A nanobody against a helical face of a histidine kinase

An arginine is the most distinctive residue of this site, a positive charge on a helical surface otherwise lined with greasy, polar and acidic side chains. The target is a histidine kinase from Bacillota, or perhaps one domain of it. Such kinases are signalling proteins that phosphorylate themselves on a histidine. The binder is a nanobody of 116 residues, numbered here sequentially along the chain.

Target sequence: MTEDELLENASKLTSITNQLKLISRLIENVEYARLSGDEPTVFYQINSGLLGIINEGLVDIQEVIKGVSDEICPD

Starting nanobody: EVQLVESGGGLVQAGGSLRLFCAASGFTFDLYSMAWLRQAPGKRREWVALIFASGLAPYADSVKDRFTISRDNAKNTVSLQMNSLKPEDTAIYFCARGLFDDFDLWGQGTQVTVSS

This is the structural model for those sequences.
Amino acid sequence: MTEDELLENASKLTSITNQLKLISRLIENVEYARLSGDEPTVFYQINSGLLGIINEGLVDIQEVIKGVSDEICPD
Amino acid sequence: EVQLVESGGGLVQAGGSLRLFCAASGFTFDLYSMAWLRQAPGKRREWVALIFASGLAPYADSVKDRFTISRDNAKNTVSLQMNSLKPEDTAIYFCARGLFDDFDLWGQGTQVTVSS
């Protein structure tokens, strides 16, 4: 693995770490709204596609991880 | 200085097209997800298009197939191509860093007005 390939993979891992942190905050925010009785906020979040965005973000993370893993550990 | 600067807004007739640009500076742009949001007068600010660091781009149902978000990590820019514009697309459009409704950096906004 070249130095450039190593740095590129490290950058990908950093970016998905940031993405995972944001997804966790989205989950915390809607749960906080639910526990606080802020039903208009929960309704807006769900109907504006929150769960779909969380799922797409997690699938994207899985694909990035698989790509890095395949490059690091070729058969 | 960490900032986002939008440009490209204006007046356009229904059915027309417009391209918005957002220039990012002061942070490692290619590590972050970015978004375009909009706010019409008297309405809640709503997300329009998101783009993950990988380039994967979800869209709100109201703009799907008409709008295209893209990013250029070499130039630190996000753009929004808006086709088949409708009067209900009239709003202030904001570039933001973050995801969905959790954003920590905002541009000043650029006005898009779609006349009938």

The arginine is the target's Arg25. In the starting design, the binder's Asp102 forms a salt bridge with it and a hydrogen bond to the target's Asn29. Next to this pair lies a greasy patch, where the binder's Leu99 and Phe100 pack against Leu26 and Ile53 of the target. Framework residues Arg44, Arg45 and Trp47 reach Tyr44 and its surroundings, while the second binding loop (CDR2) lies near the acidic Glu56 and Asp60. The first loop (CDR1) rests on Ser11, Thr14 and Ser15.

Structures and outcomes alike are computed: each verdict reflects how a structure prediction model scores the variant's interface, not a measurement. Whether any of these designs really binds is unknown.

Trial 1. Three mutations are made together in the starting design: histidine in place of Leu31, lysine in place of Leu56 and tryptophan in place of Asp102. Leu31 packs on the target's Ser11, Thr14 and Ser15, Leu56 packs on Asp60, and Asp102 holds Arg25 and Asn29. The triple variant is superior by the score and becomes the running best. His31 now hydrogen-bonds to Ser11, and its backbone does so to Asn18; Lys56 adds a salt bridge with Glu63; Trp102 packs on Arg25 and Asn29. The binder's Tyr32 also gains packing on Asn18. A positive side chain plausibly suits this acidic edge, but the trial cannot divide the credit among the three.

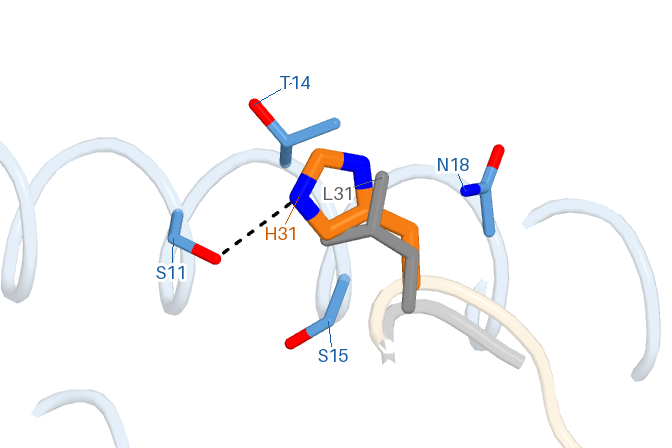
Leucine 31 replaced by histidine, near Ser11, Thr14, Ser15 and Asn18 of the target; the old side chain is gray, the new one orange and the target's residues blue. Dashes in these pictures mark polar contacts in a single prediction; the discussion ignores those that don't recur across predictions.

Trial 2. Asparagine in place of His31 is tried on the running best, where the histidine touches Ser11, Thr14 and Asn18. The variant is far inferior by the score, and the running best stands. Yet Asn31 keeps all three partners and adds a hydrogen bond to Ser15. Elsewhere, Phe100 loses its packing on Gln45 and Trp47 its backbone hydrogen bond to Tyr44. These contacts do not readily explain so large a drop.

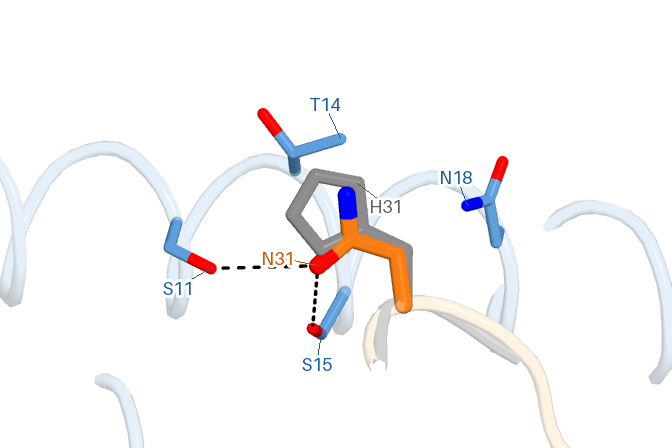
Asparagine in place of His31, with the target's Ser11, Thr14, Ser15 and Asn18.

Trial 3. Leucine in place of Lys56, tyrosine in place of Gly98 and glutamate in place of Trp102 come together. Lys56 packs on Asp60 and pairs with Glu63, Gly98 only grazes Leu22, and Trp102 packs on Arg25 and Asn29. The modelled interface deteriorates greatly, and the running best is kept. The binder settles in a different pose: Leu56 packs on the target's own Tyr32, Tyr98 packs on and hydrogen-bonds to Glu31, and Glu102 finds no lasting partner. Losing the lysine's charge may contribute, but the mutations cannot be separated.

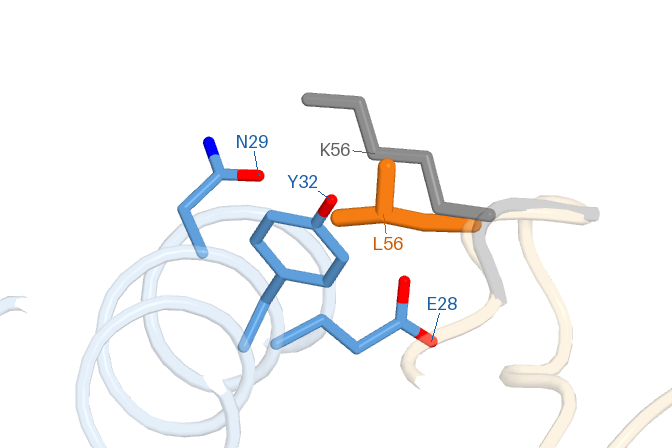
Leucine in place of Lys56, with the old binder laid onto the variant's pose, near Glu28, Asn29 and Tyr32 of the target.

Trial 4. Serine in place of the binder's Tyr32 changes a CDR1 residue that packs on the target's Asn18. By the score the variant is far inferior, so the running best is unchanged. Ser32 makes no steady contact with the target, and Phe100 lets go of Tyr44, although Pro58 gains packing on Ile53. Serine is probably too small to replace the aromatic ring's contact.

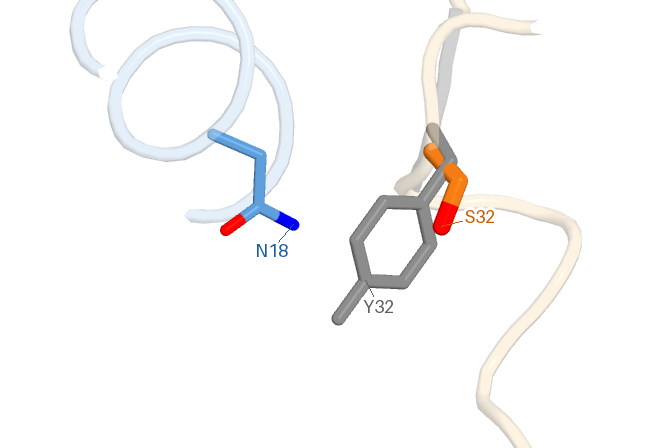
Serine in place of the binder's Tyr32, beside the target's Asn18.

Trial 5. Serine in place of Asp30, proline in place of Phe52 and lysine in place of Ser54 are combined. Asp30 lies close to Ser15 with little contact, Phe52 packs on Gln19, Glu56, Gly57 and Asp60, and Ser54 hydrogen-bonds to Asp60. The result is much inferior by the score, and the running best holds. The model no longer places the binder reliably, so no new contacts can be read. Proline lacks the aromatic surface of Phe52, one possible reason among three mutations.

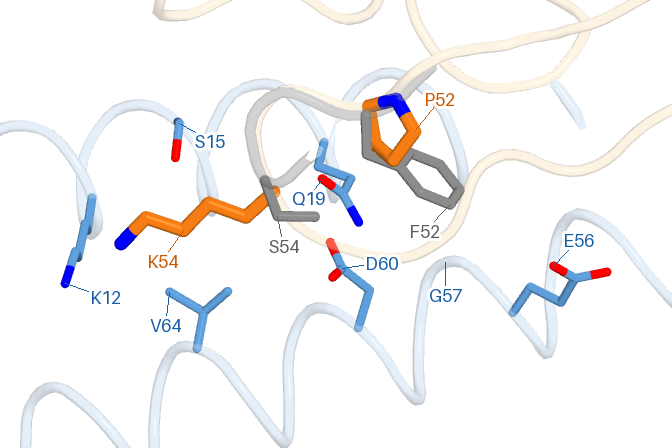
Proline in place of Phe52 and lysine in place of Ser54, laid onto the earlier pose near Gln19, Glu56, Gly57 and Asp60 of the target.

Trial 6. Arginine in place of Ser33, tyrosine in place of Ser54 and valine in place of Leu99 form the next set. Ser33 lightly touches Gln19 and Leu22, Ser54 hydrogen-bonds to Asp60, and Leu99 packs on Ile53. The modelled interface deteriorates severely; the running best remains. With the variant's placement uncertain, its contacts cannot be trusted. Two small side chains have become bulky, which may crowd the surface, though the valine could matter as well.

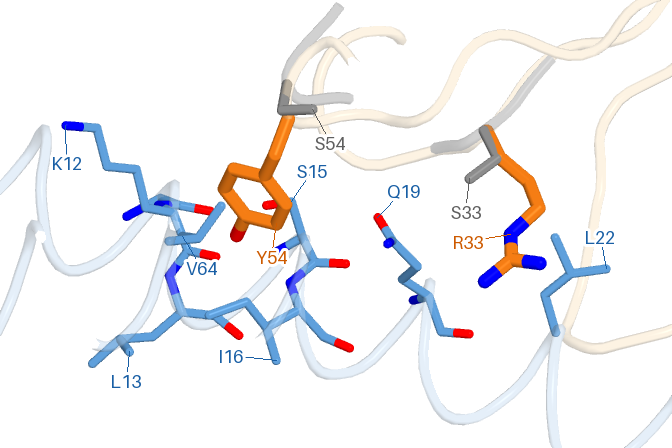
Arginine in place of Ser33 and tyrosine in place of Ser54, laid onto the earlier pose near Ser15, Gln19 and Leu22 of the target.

Trial 7. Proline in place of the binder's Tyr32 again alters the residue that packs on Asn18. The score falls far below that of the running best, which is retained. Pro32 has no steady target contact, and the neighbouring His31 loses its backbone hydrogen bond to Asn18. Leu50, Pro58 and Leu99 gain greasy contacts, evidently without compensating. As with serine, the likely cost is the missing aromatic ring.

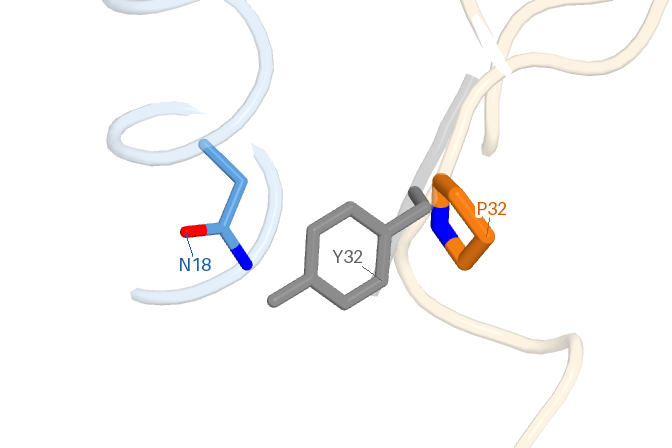
Proline in place of the binder's Tyr32, beside the target's Asn18.

Trial 8. Tyrosine in place of Lys56 is tested alone. The lysine packs on Asp60 and forms a salt bridge with Glu63. This variant is far inferior by the score, and the running best stays. No dependable position emerges for the tyrosine. It carries no positive charge to answer the two acids, a likely reason for the loss.

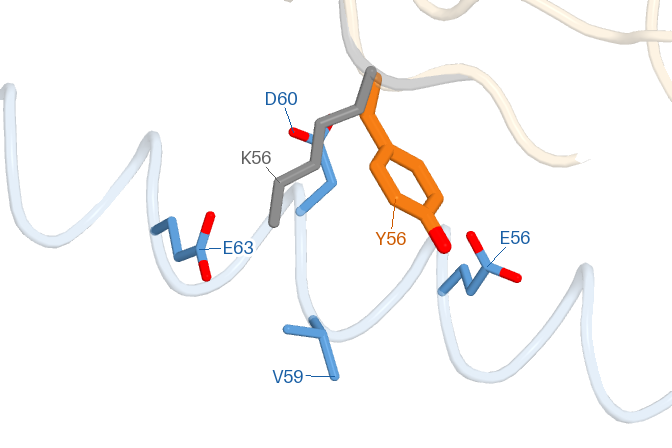
Tyrosine in place of Lys56, laid onto the earlier pose near Glu56, Asp60 and Glu63 of the target.

Trial 9. Threonine in place of the binder's Tyr32 offers a small, branched side chain where the tyrosine packs on Asn18. The modelled interface is much worse, and the running best carries on. Thr32 has no steady contact. His31 gains packing on Ser11 and a hydrogen bond to Ser15, while Phe100 loses Tyr44. Threonine, too, is probably short of the tyrosine's aromatic surface.

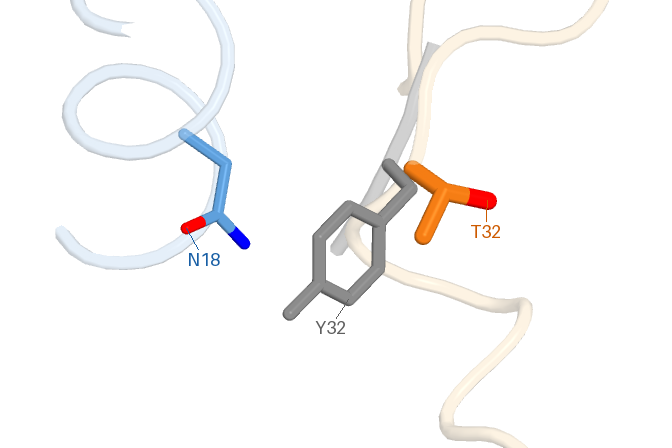
Threonine in place of the binder's Tyr32, beside the target's Asn18.

Trial 10. Leucine in place of His31, glycine in place of Ser54 and alanine in place of Pro58 are made together. His31 touches Ser11, Thr14 and Asn18, Ser54 hydrogen-bonds to Asp60, and Pro58 barely meets Glu56. By the score the combination is far inferior, leaving the running best in place. The model gives no trustworthy arrangement. Two polar side chains are lost opposite polar or charged partners, which may hurt, but the share of each mutation is unknown.

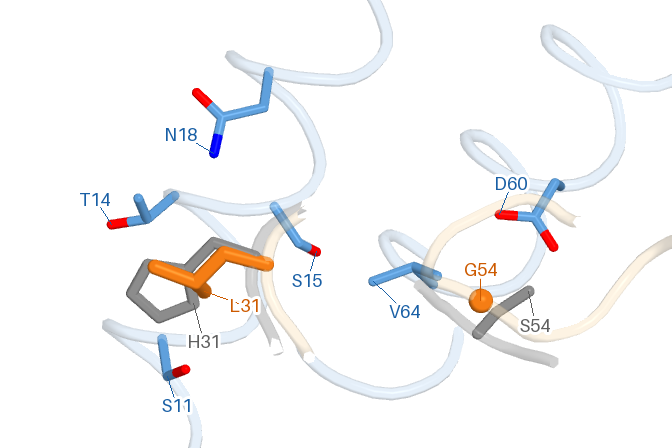
Leucine in place of His31 and glycine in place of Ser54, with Ser11, Thr14, Asn18 and Asp60 of the target.

Trial 11. Phenylalanine in place of Leu50 enlarges a CDR2 side chain that has only slight contact with the target's Leu22 and Ile53. The interface deteriorates heavily in the model, and the running best is not replaced. Its new contacts are too uncertain to describe. The residue is still greasy, so added bulk is the more likely problem.

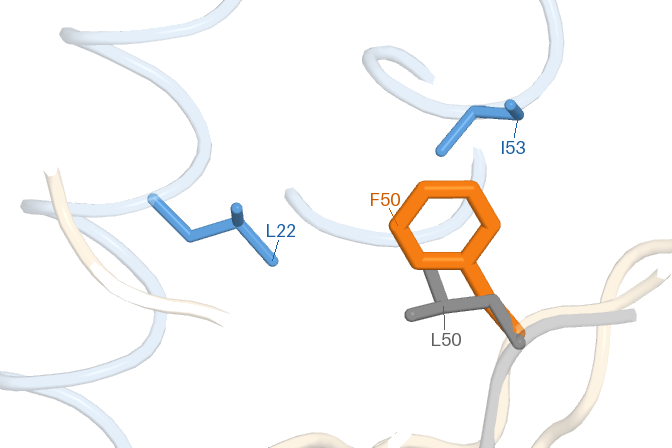
Phenylalanine in place of Leu50, near Leu22 and Ile53 of the target.

Trial 12. Tyrosine in place of Pro58, valine in place of Leu99 and arginine in place of Trp102 are joined. Pro58 barely reaches Glu56, Leu99 packs on Ile53, and Trp102 packs on Arg25 and Asn29. The trio is far inferior by the score, and the running best survives. The predicted pose is unreliable. Arginine would bring a second positive charge towards Arg25, a plausible penalty that this mixture cannot isolate.

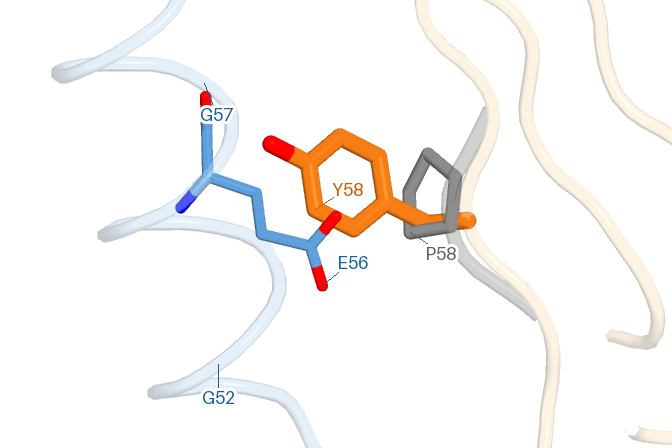
Tyrosine in place of Pro58, laid onto the earlier pose near Gly52, Glu56 and Gly57 of the target.

Trial 13. Tyrosine in place of Gly98 stands alone this time, at a CDR3 position that only brushes Leu22. The score is far lower, and the running best keeps its place. No firm contacts can be assigned. Exchanging the smallest residue for a large aromatic one probably asks for room that is not there.

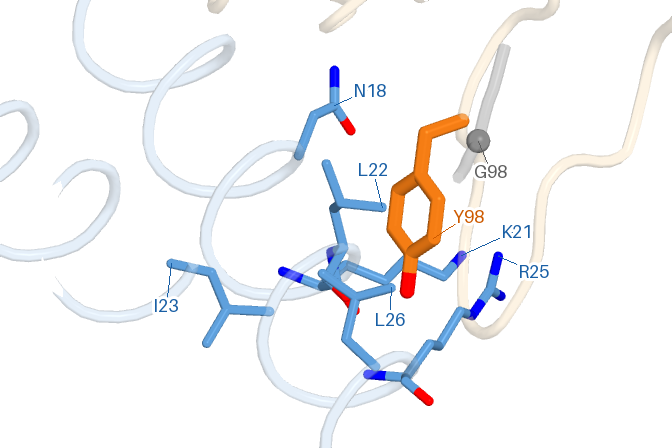
Tyrosine in place of Gly98, laid onto the earlier pose near Leu22, Arg25 and Leu26 of the target.

Trial 14. Isoleucine in place of the binder's Tyr32, tyrosine in place of Phe52 and glycine in place of Pro58 are combined. Tyr32 packs on Asn18, Phe52 on Gln19, Glu56, Gly57 and Asp60, and Pro58 hardly touches Glu56. The modelled interface is greatly inferior, and the running best persists. The contacts are left unresolved. The lost ring at position 32 may again be felt, though the other two mutations could share the blame.

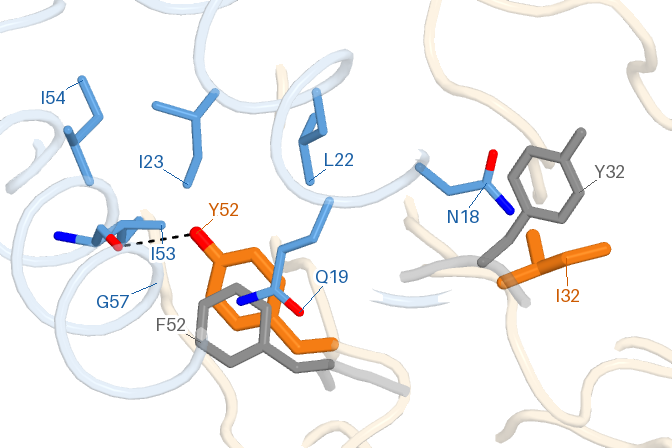
Isoleucine in place of the binder's Tyr32 and tyrosine in place of Phe52, near Asn18, Gln19, Ile53 and Gly57 of the target.

Trial 15. Lysine in place of Leu50 puts a charge where the leucine lightly meets Leu22 and Ile53. By the score, the variant is far inferior to the running best, which is kept. The model does not settle on a credible pose. A charged side chain is a poor match for two greasy neighbours, the probable reason here.

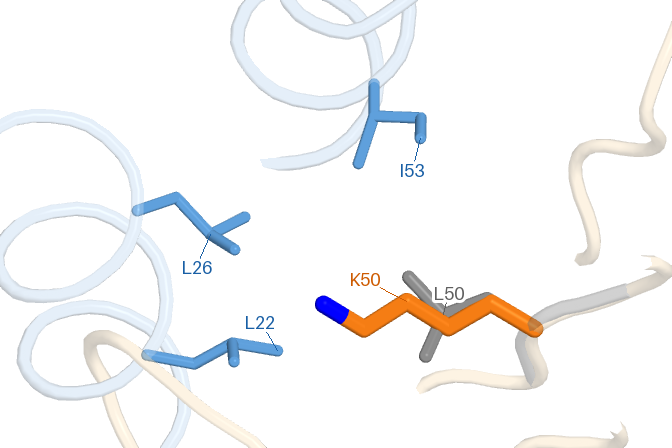
Lysine in place of Leu50, laid onto the earlier pose near Leu22, Leu26 and Ile53 of the target.

Trial 16. Arginine in place of Ala53 extends a small CDR2 residue that sits lightly against Ser15 and Gln19. The modelled interface deteriorates markedly, and the running best stands. Where the arginine would lie is unclear. Its size is a likely difficulty at a spot occupied by alanine.

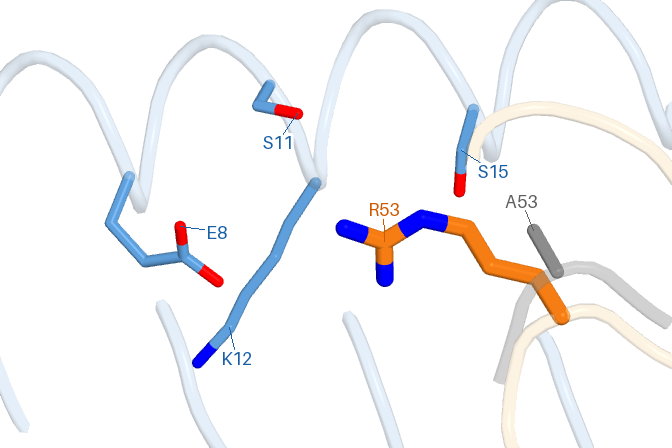
Arginine in place of Ala53, near Glu8, Ser11, Lys12 and Ser15 of the target.

Trial 17. Asparagine in place of Asp30 swaps an acid for its neutral amide in CDR1, where the aspartate barely meets Ser15. The variant is superior by the score and becomes the new running best. Asn30 lies lightly against Ser11 and Ser15, and His31 gains packing on Ser11. Shedding a negative charge may help against a target rich in acids.

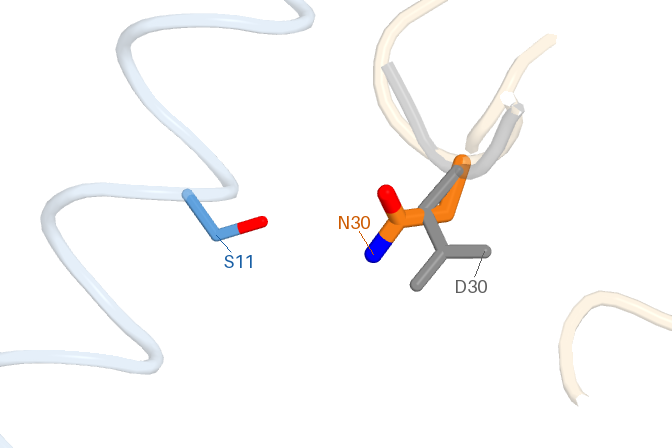
Asparagine in place of Asp30, beside the target's Ser11.

The overall best is therefore the design from trial 17. It carries asparagine 30, histidine 31, lysine 56 and tryptophan 102, and it is superior to the starting design by the score, with a pose the model predicts confidently.

Final nanobody: EVQLVESGGGLVQAGGSLRLFCAASGFTFNHYSMAWLRQAPGKRREWVALIFASGKAPYADSVKDRFTISRDNAKNTVSLQMNSLKPEDTAIYFCARGLFDWFDLWGQGTQVTVSS

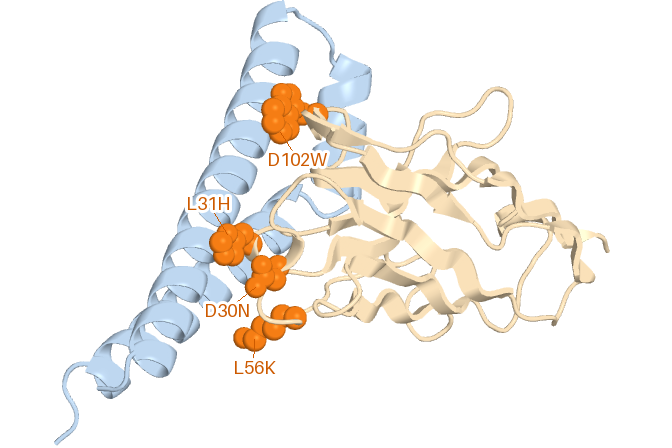
The whole final complex, with the target pale blue, the binder pale orange and the side chains that differ from the start as orange spheres.

What this target wants from a binder, as far as the predictions go, is a greasy centre with polar and charged edges. At the centre, Leu99 and Phe100 meet Leu26 and Ile53, and Trp47 adds to the packing; Phe100 and Trp47 are never mutated, so their importance is inferred from contacts alone. Leu50 is best left as leucine, since both a larger ring and a charge score far worse.

In CDR1, the predictions favor tyrosine at position 32, where serine, threonine and proline each fail alone. Histidine is favored over asparagine at 31, for reasons the contacts leave open, and asparagine over aspartate at 30. In CDR2, lysine at 56 suits Asp60 and Glu63, and tyrosine there is much worse. Phe52 and Ser54 also make contacts worth keeping, though their replacements were only tried in company. Tryptophan at 102 belongs to the favored design, but its own contribution beside Arg25 is never isolated.

The predictions advise against bulk at Gly98 and Ala53. Changes at Ser33, Pro58 and Leu99 appear only in failing combinations, so caution there is reasonable but unproven.